A minibinder for a YbaK domain protein from Halobacteriovorax

The edge of a beta strand poses a particular chemical problem: its backbone groups need hydrogen-bond partners, and water already supplies them. A binder has to replace that water while also suiting the side chains nearby. Our target, a YbaK/aminoacyl-tRNA synthetase-associated domain-containing protein from Halobacteriovorax, presents such a strand beside helices and loops that mix hydrophobic, polar and charged residues.

The target sequence is: MAYVDSKKVNYSHILHPAAYTAEDVAHSIHCPKHQLAKVIAIHADDRDLLAILPACDKLDMKSLKRELGSREVTLFSETELKTAFNDCEIGTTPVFGHLYGMDVIASTNLLEDAEIYFNAGTHTDAMKCTLEEFINIEHPVFAQISTLHKDNFVCRDLDY

The starting design, a 64-residue minibinder, is: MKVDLEKVLNDKAFQRLAEIFAKKGKKPIILIMPDKDDEDSYLRIIFKRKGGKPVAEIYKEKNN

Backbone model:
């Protein structure tokens, strides 16, 4: 097989064993959970958006409603996820809302990292890119929409 | 409406986005900050270029 020079200017692809939770993905690719982004598809009144936040955080629905100025915010159902993201396995939507005609709102907690990791359409594929490249591609709105999950508060700096 | 500029300029998210935008930002970036002293309002910050120079426009808006 010919070796292809993969000096990627913007992206790196990471193949890993099948993993079905953000915690397992972060472990499999050896990244801190605060650098792994998770993608949550939401209905905000008449708009559909992707909310992007660290995997170790929990989406704050009250803050999200407030920051969007929305009367109602709800999550996509599993059926809606299969329809809208039919090129992805469930739970593996990448961070690029433009692929699906959707705007992106991103947690300010992602700004602590120079690079972000994310799932890339399957339970065996991840990618990473610089925060700057993500911003240049998606031009997200940044807001304080997530908080560290209490059960995962040590995921950023484990001493053991 | 009155904005506490020292608080904004010292915010980590503001500083990080300002750095990123000043470097090579062309399209506007929007940052929404809660105002901890006035829970009925928030700050909308728009990073953009004016005459080629990076600027941040800060608006205090009410939640309705």

All structures and binding outcomes here come from evaluating computer-generated interfaces, and none is measured.

In the starting model, the binder's first strand lies along target V141 and F142, while its first helix covers target T108, L111, L131, E132 and I135. At each step a script changes the best design so far, which we call the reference. Changes always name binder residues.

Step 1 is I20Q/I30A, after which the binder shows a large predicted loss in affinity relative to the reference. Binder I20 had rested against target L131, E132 and I135, and binder I30 against target V141, with a backbone hydrogen bond to target F142. The variant has no reliable bound arrangement to inspect. Making one hydrophobic contact polar while shortening another plausibly removes too much buried surface, though the two effects cannot be separated.

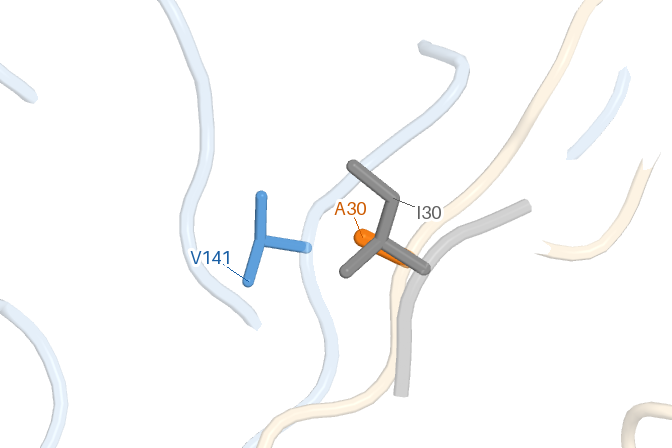
The I30A change near target V141, with the old side chain in gray, the new one in orange and the target in blue. Dashes in these pictures mark polar contacts in a single prediction; a bond that most other predictions lack is treated as absent in the text.

In step 2, for the binder carrying R16L/K27S, modelled association is disfavored relative to the reference. Binder R16 both touches target L111 and hydrogen-bonds to its backbone. Leucine keeps the contact, but its side chain cannot donate a hydrogen bond. Binder S27 still meets target H139, as the lysine did, so the missing bond is the more visible suspect.

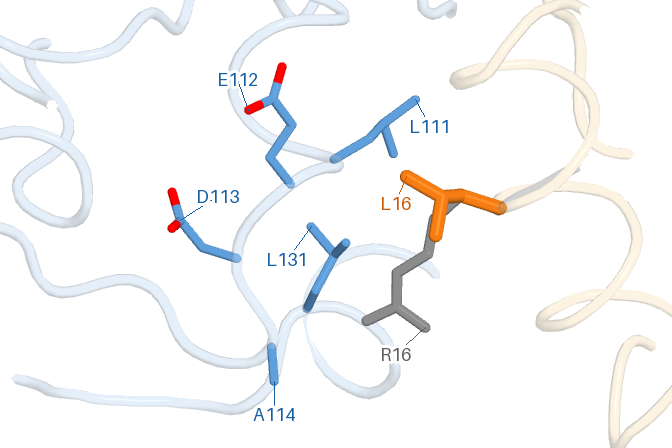
R16L with target L111, E112, D113, A114 and L131.

Step 3 makes A13L/I32L, which is predicted to bind worse than the reference. Binder L13 retains the alanine's contact with target T108 and also reaches L111. Binder L32 retains the contacts with target E67 and V141 and the backbone bond to F142, and adds A143. Binder I29 also picks up target H139. These extra contacts do not explain the loss: touching more of a target need not mean fitting it better.

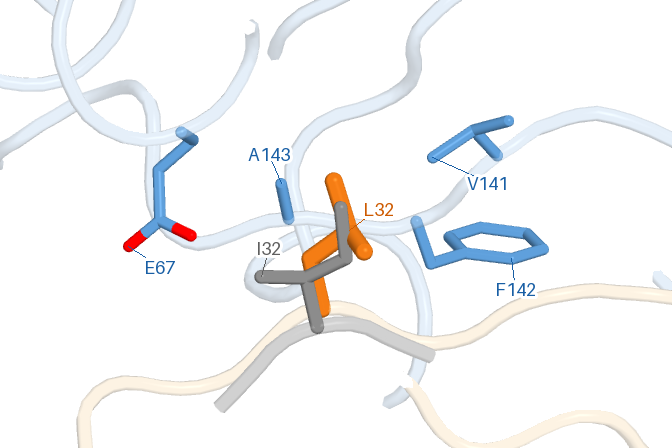
I32L with target E67, V141, F142 and A143.

Step 4 is I32L alone, after which computed affinity is about level with the reference. The leucine again keeps the isoleucine's contacts and adds target A143, and the change is not carried forward. Its neutrality points to A13L as the likely cause of the previous loss, perhaps because a larger side chain sits awkwardly beside target T108.

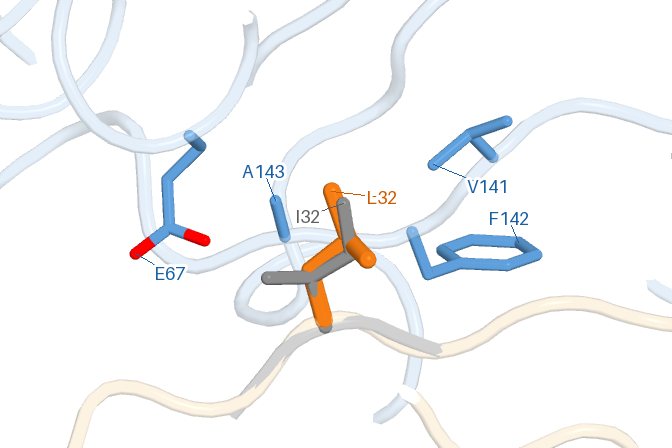
The single change I32L beside target E67, V141, F142 and A143.

With I20W/I32R in step 5, predicted association is strongly disfavored relative to the reference. Both isoleucines had lain against partly hydrophobic target surfaces, and the variant cannot be placed on the target with confidence. Tryptophan may be too bulky beside target L131 and I135. Arginine might in principle pair with target E67, but it also brings a charge toward target V141. Either change could be responsible.

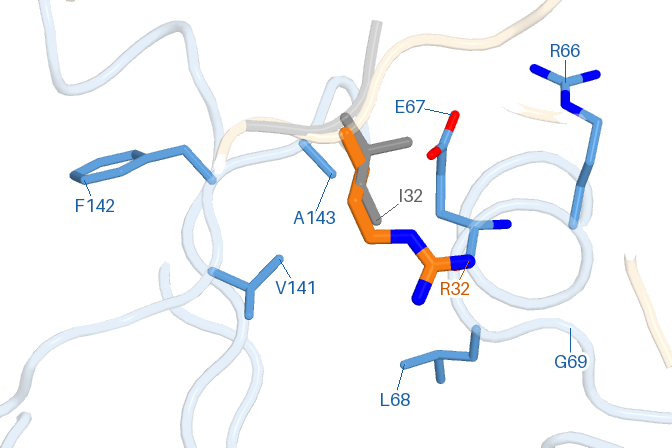
I32R with target residues including R66, E67, V141 and F142.

Step 6, K27N/P34M, is expected to bind worse than the reference. Binder N27 stays against target H139 and adds a hydrogen bond to it, while binder M34 trades the proline's contact with target Q144 for R66 and E67. Binder I29 and I32 gain target F142 and A143, respectively. The contacts give no clear cause, although proline restricts its backbone, and replacing it may loosen this part of the strand.

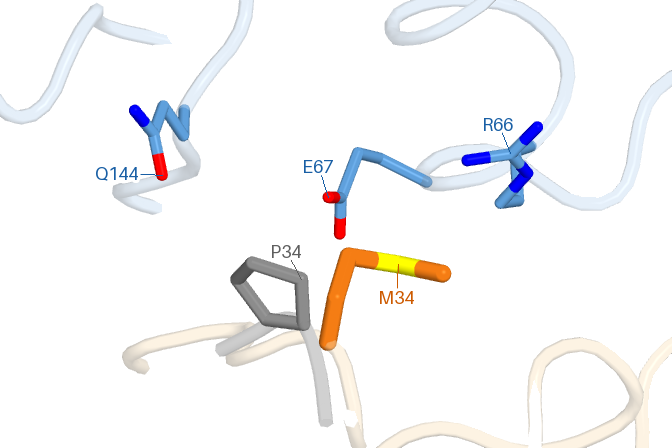
P34M with target R66, E67 and Q144.

After R16N in step 7, the binder shows a predicted loss in affinity relative to the reference. Asparagine preserves the hydrogen bond to the backbone of target L111 but no longer nestles against that residue, and a new contact between binder I32 and target A143 does not compensate. This complements step 2, where leucine kept the packing and lost the bond. Arginine seems suited here because its long aliphatic stem and polar tip can do both jobs.

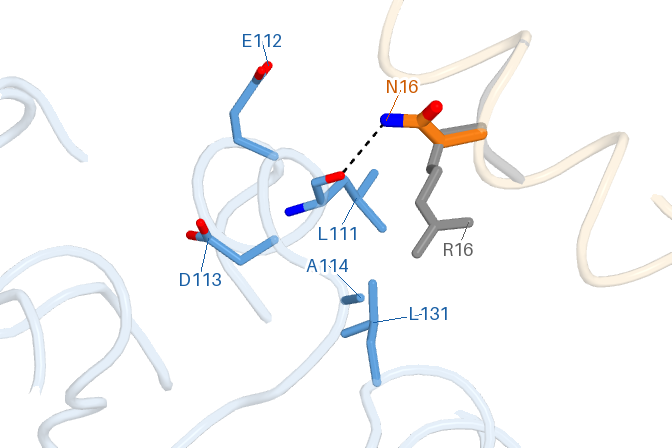
R16N with target L111, E112, D113, A114 and L131.

For the binder carrying I30F/I32A in step 8, computed association is less favorable than for the reference. Both positions keep their backbone bonds to target F142, and binder F30 still covers target V141. Binder A32, however, loses the isoleucine's contacts with target E67 and V141. Strand pairing appears to benefit from side-chain support, though a cost from the phenylalanine cannot be excluded.

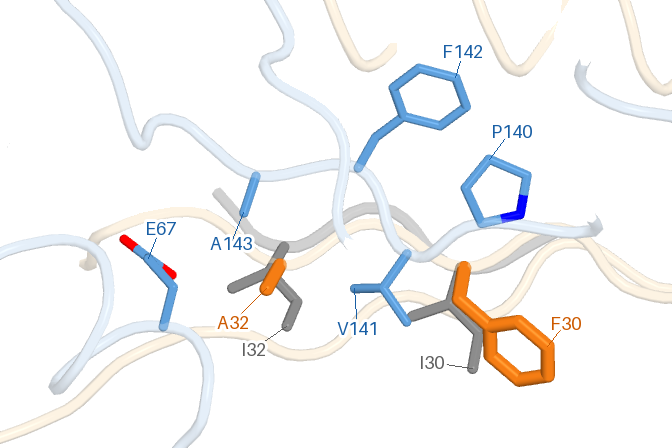
I30F/I32A with target E67, P140, V141, F142 and A143.

Step 9, I20K/P34Q, is predicted to bind far worse than the reference. No trustworthy complex emerges to replace the contacts of binder I20 with target L131, E132 and I135, or of binder P34 with target Q144. Burying a lysine could be costly even with a glutamate nearby. Glutamine, tryptophan and lysine at binder position 20 all accompany large losses, suggesting a need for a medium-sized hydrophobic residue, although each comes with a second change.

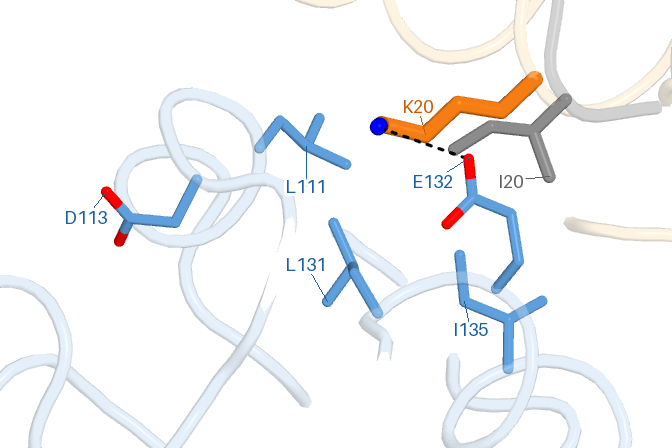
I20K with target L111, D113, L131, E132 and I135.

After R16V/P34I in step 10, modelled affinity falls below that of the reference. Binder V16 touches target L111 without the arginine's hydrogen bond. Binder I34 only grazes target R66, E67 and Q144, whereas the proline sat against Q144. Both observations fit our earlier reading of these positions, but neither change is isolated.

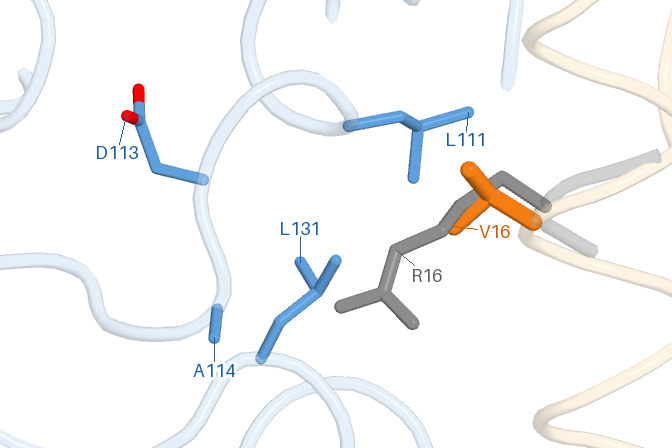
R16V with target L111, D113, A114 and L131.

With N63R in step 11, predicted association is on par with the reference. Binder N63 simply leans on target R66. Arginine keeps that contact, hydrogen-bonds to the same residue's backbone and forms a salt bridge with target E67, while binder I32 gains target A143. However, the new positive charge lies close to that of target R66. Repulsion and the cost of shedding water may cancel the gains, and the starting design remains the reference.

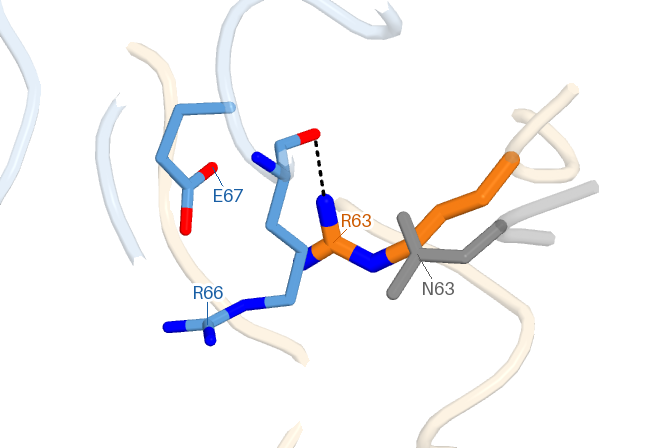
N63R with target R66 and E67.

Step 12, G25I/K27E, is predicted to bind better than the reference. Binder G25, in the loop after the first helix, had no consistent target contact, whereas isoleucine reaches target I135. Binder E27 stays against target H139, and binder I29 gains target F142. Covering more hydrophobic surface is a reasonable explanation, though glutamate may also suit the histidine better than lysine does. Both changes enter the reference.

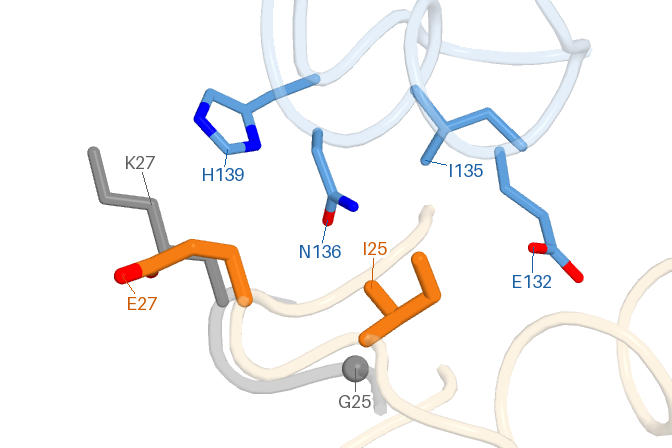
G25I/K27E with target E132, I135, N136 and H139.

After I30V in step 13, the binder shows computed parity in affinity with the new reference. Valine preserves the contact with target V141 and the backbone bond to target F142. It is one carbon smaller than isoleucine but shares the beta branching that suits a strand, which appears to be enough. The reference keeps I30.

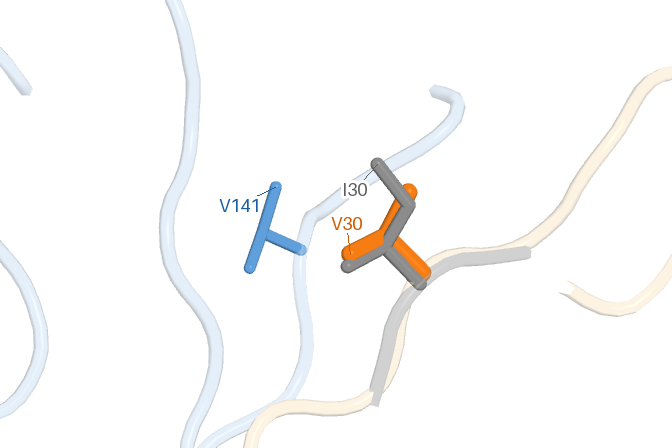
I30V with target V141.

For the binder carrying A13R/K23V in step 14, predicted association is disfavored relative to the reference. Binder R13 keeps target T108, reaches L111 and hydrogen-bonds to Q144. Binder V23 gives up the lysine's salt bridge to target E132 and makes no lasting contact in its place. The lost charge pair may matter, and so may bulk at binder position 13, as step 3 suggested.

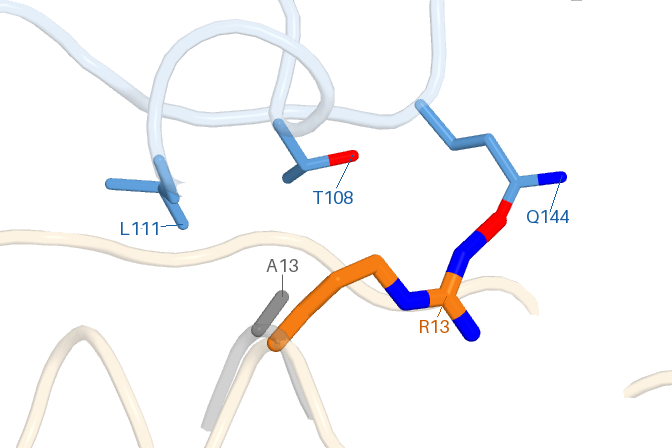
A13R with target T108, L111 and Q144.

Step 15, D4S/K24Y, is expected to bind better than the reference. Binder K24 had no regular partner on the target, but the tyrosine lies against target E132, a reminder that glutamate has carbon atoms a ring can cover. Binder position 4 has no steady contact before or after, and binder I20 loses touch with target I135. The tyrosine offers the more visible explanation, but an indirect effect of the serine remains possible. Both are carried forward.

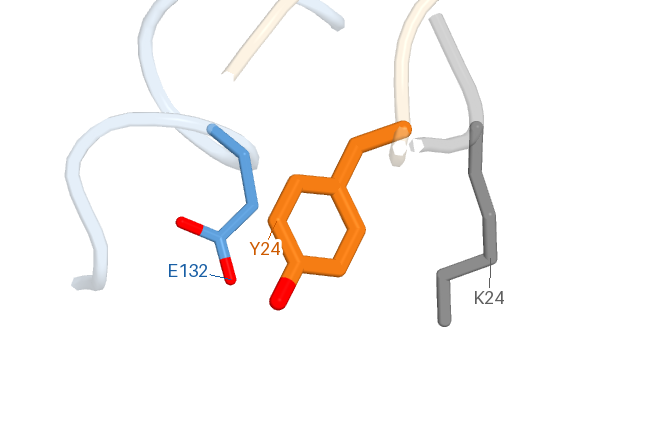
K24Y with target E132.

After I58V in step 16, the binder shows a predicted gain in affinity over the reference. This position lies in the binder's third strand, and neither side chain steadily touches the target, so the contacts do not explain the result. A small adjustment within the binder's own fold is one possibility. V58 joins the reference.

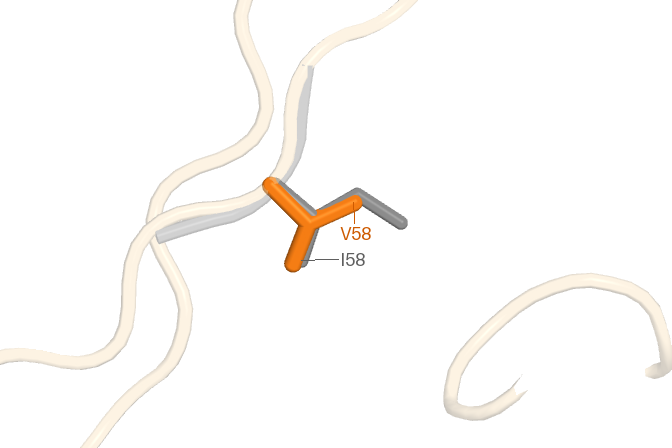
I58V, with no target residue close enough to be drawn.

With L17A/I25V in step 17, modelled association is strongly disfavored relative to the reference. Binder L17 had spanned target L111 and F142, whereas alanine only brushes L111. Binder R16 also loses a hydrogen bond that the reference by now makes to the backbone of target D113. Binder V25 touches target E132 and I135, just as I25 does in the reference. A hydrophobic gap at binder position 17 is therefore the likelier cause, though it is not tested alone.

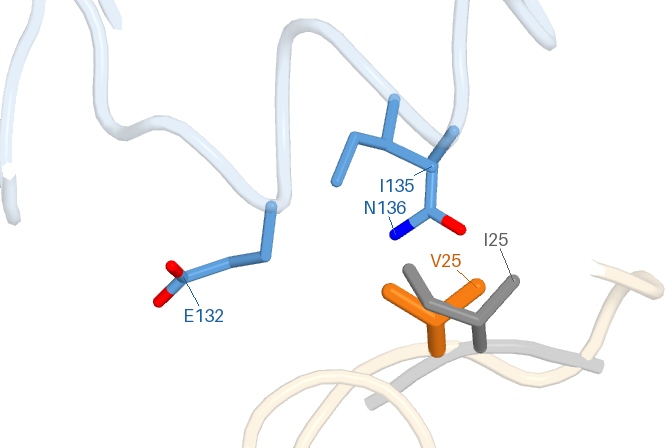
I25V with target E132, I135 and N136.

The best design overall is the one from step 16, carrying D4S/K24Y/G25I/K27E/I58V. It is predicted to bind far better than the starting design, and its interface is modelled with confidence.

Its sequence is: MKVSLEKVLNDKAFQRLAEIFAKYIKEPIILIMPDKDDEDSYLRIIFKRKGGKPVAEVYKEKNN

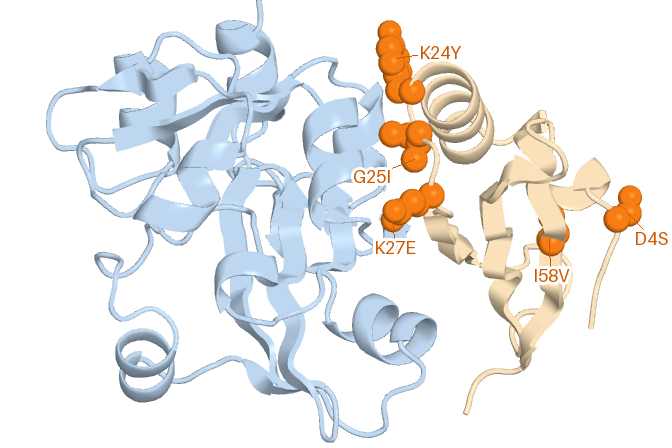
The whole final complex, with the target in pale blue, the binder in pale orange and the side chains that differ from the start as orange spheres.

Against this target, the predictions favor a binder strand whose backbone pairs with target F142 through binder positions 30 and 32, supported by aliphatic side chains. Isoleucine or valine serves at 30, and isoleucine or leucine at 32. Alongside, binder L17, I20, I29 and L31 cover the hydrophobic surface formed by target L111, L131, I135 and F142. Arginine is preferred at binder position 16, where it combines packing with hydrogen bonds to the target backbone.

At the rim, the favored design places binder Y24 against target E132, with a backbone hydrogen bond to target N136, binder I25 against target E132 and I135, and binder E27 beside target H139. It keeps a small residue at binder position 13, lysine at 23 and proline at 34, although all these rim preferences rest on paired changes. Away from the interface, valine is favored over isoleucine at binder position 58.

The predictions argue against polar or very bulky residues at binder position 20, against trimming 17 or 32 to alanine, and against a side chain at 16 that offers only packing or only a hydrogen bond. They also caution against judging a change by added contacts alone, especially where a new salt bridge brings like charges together.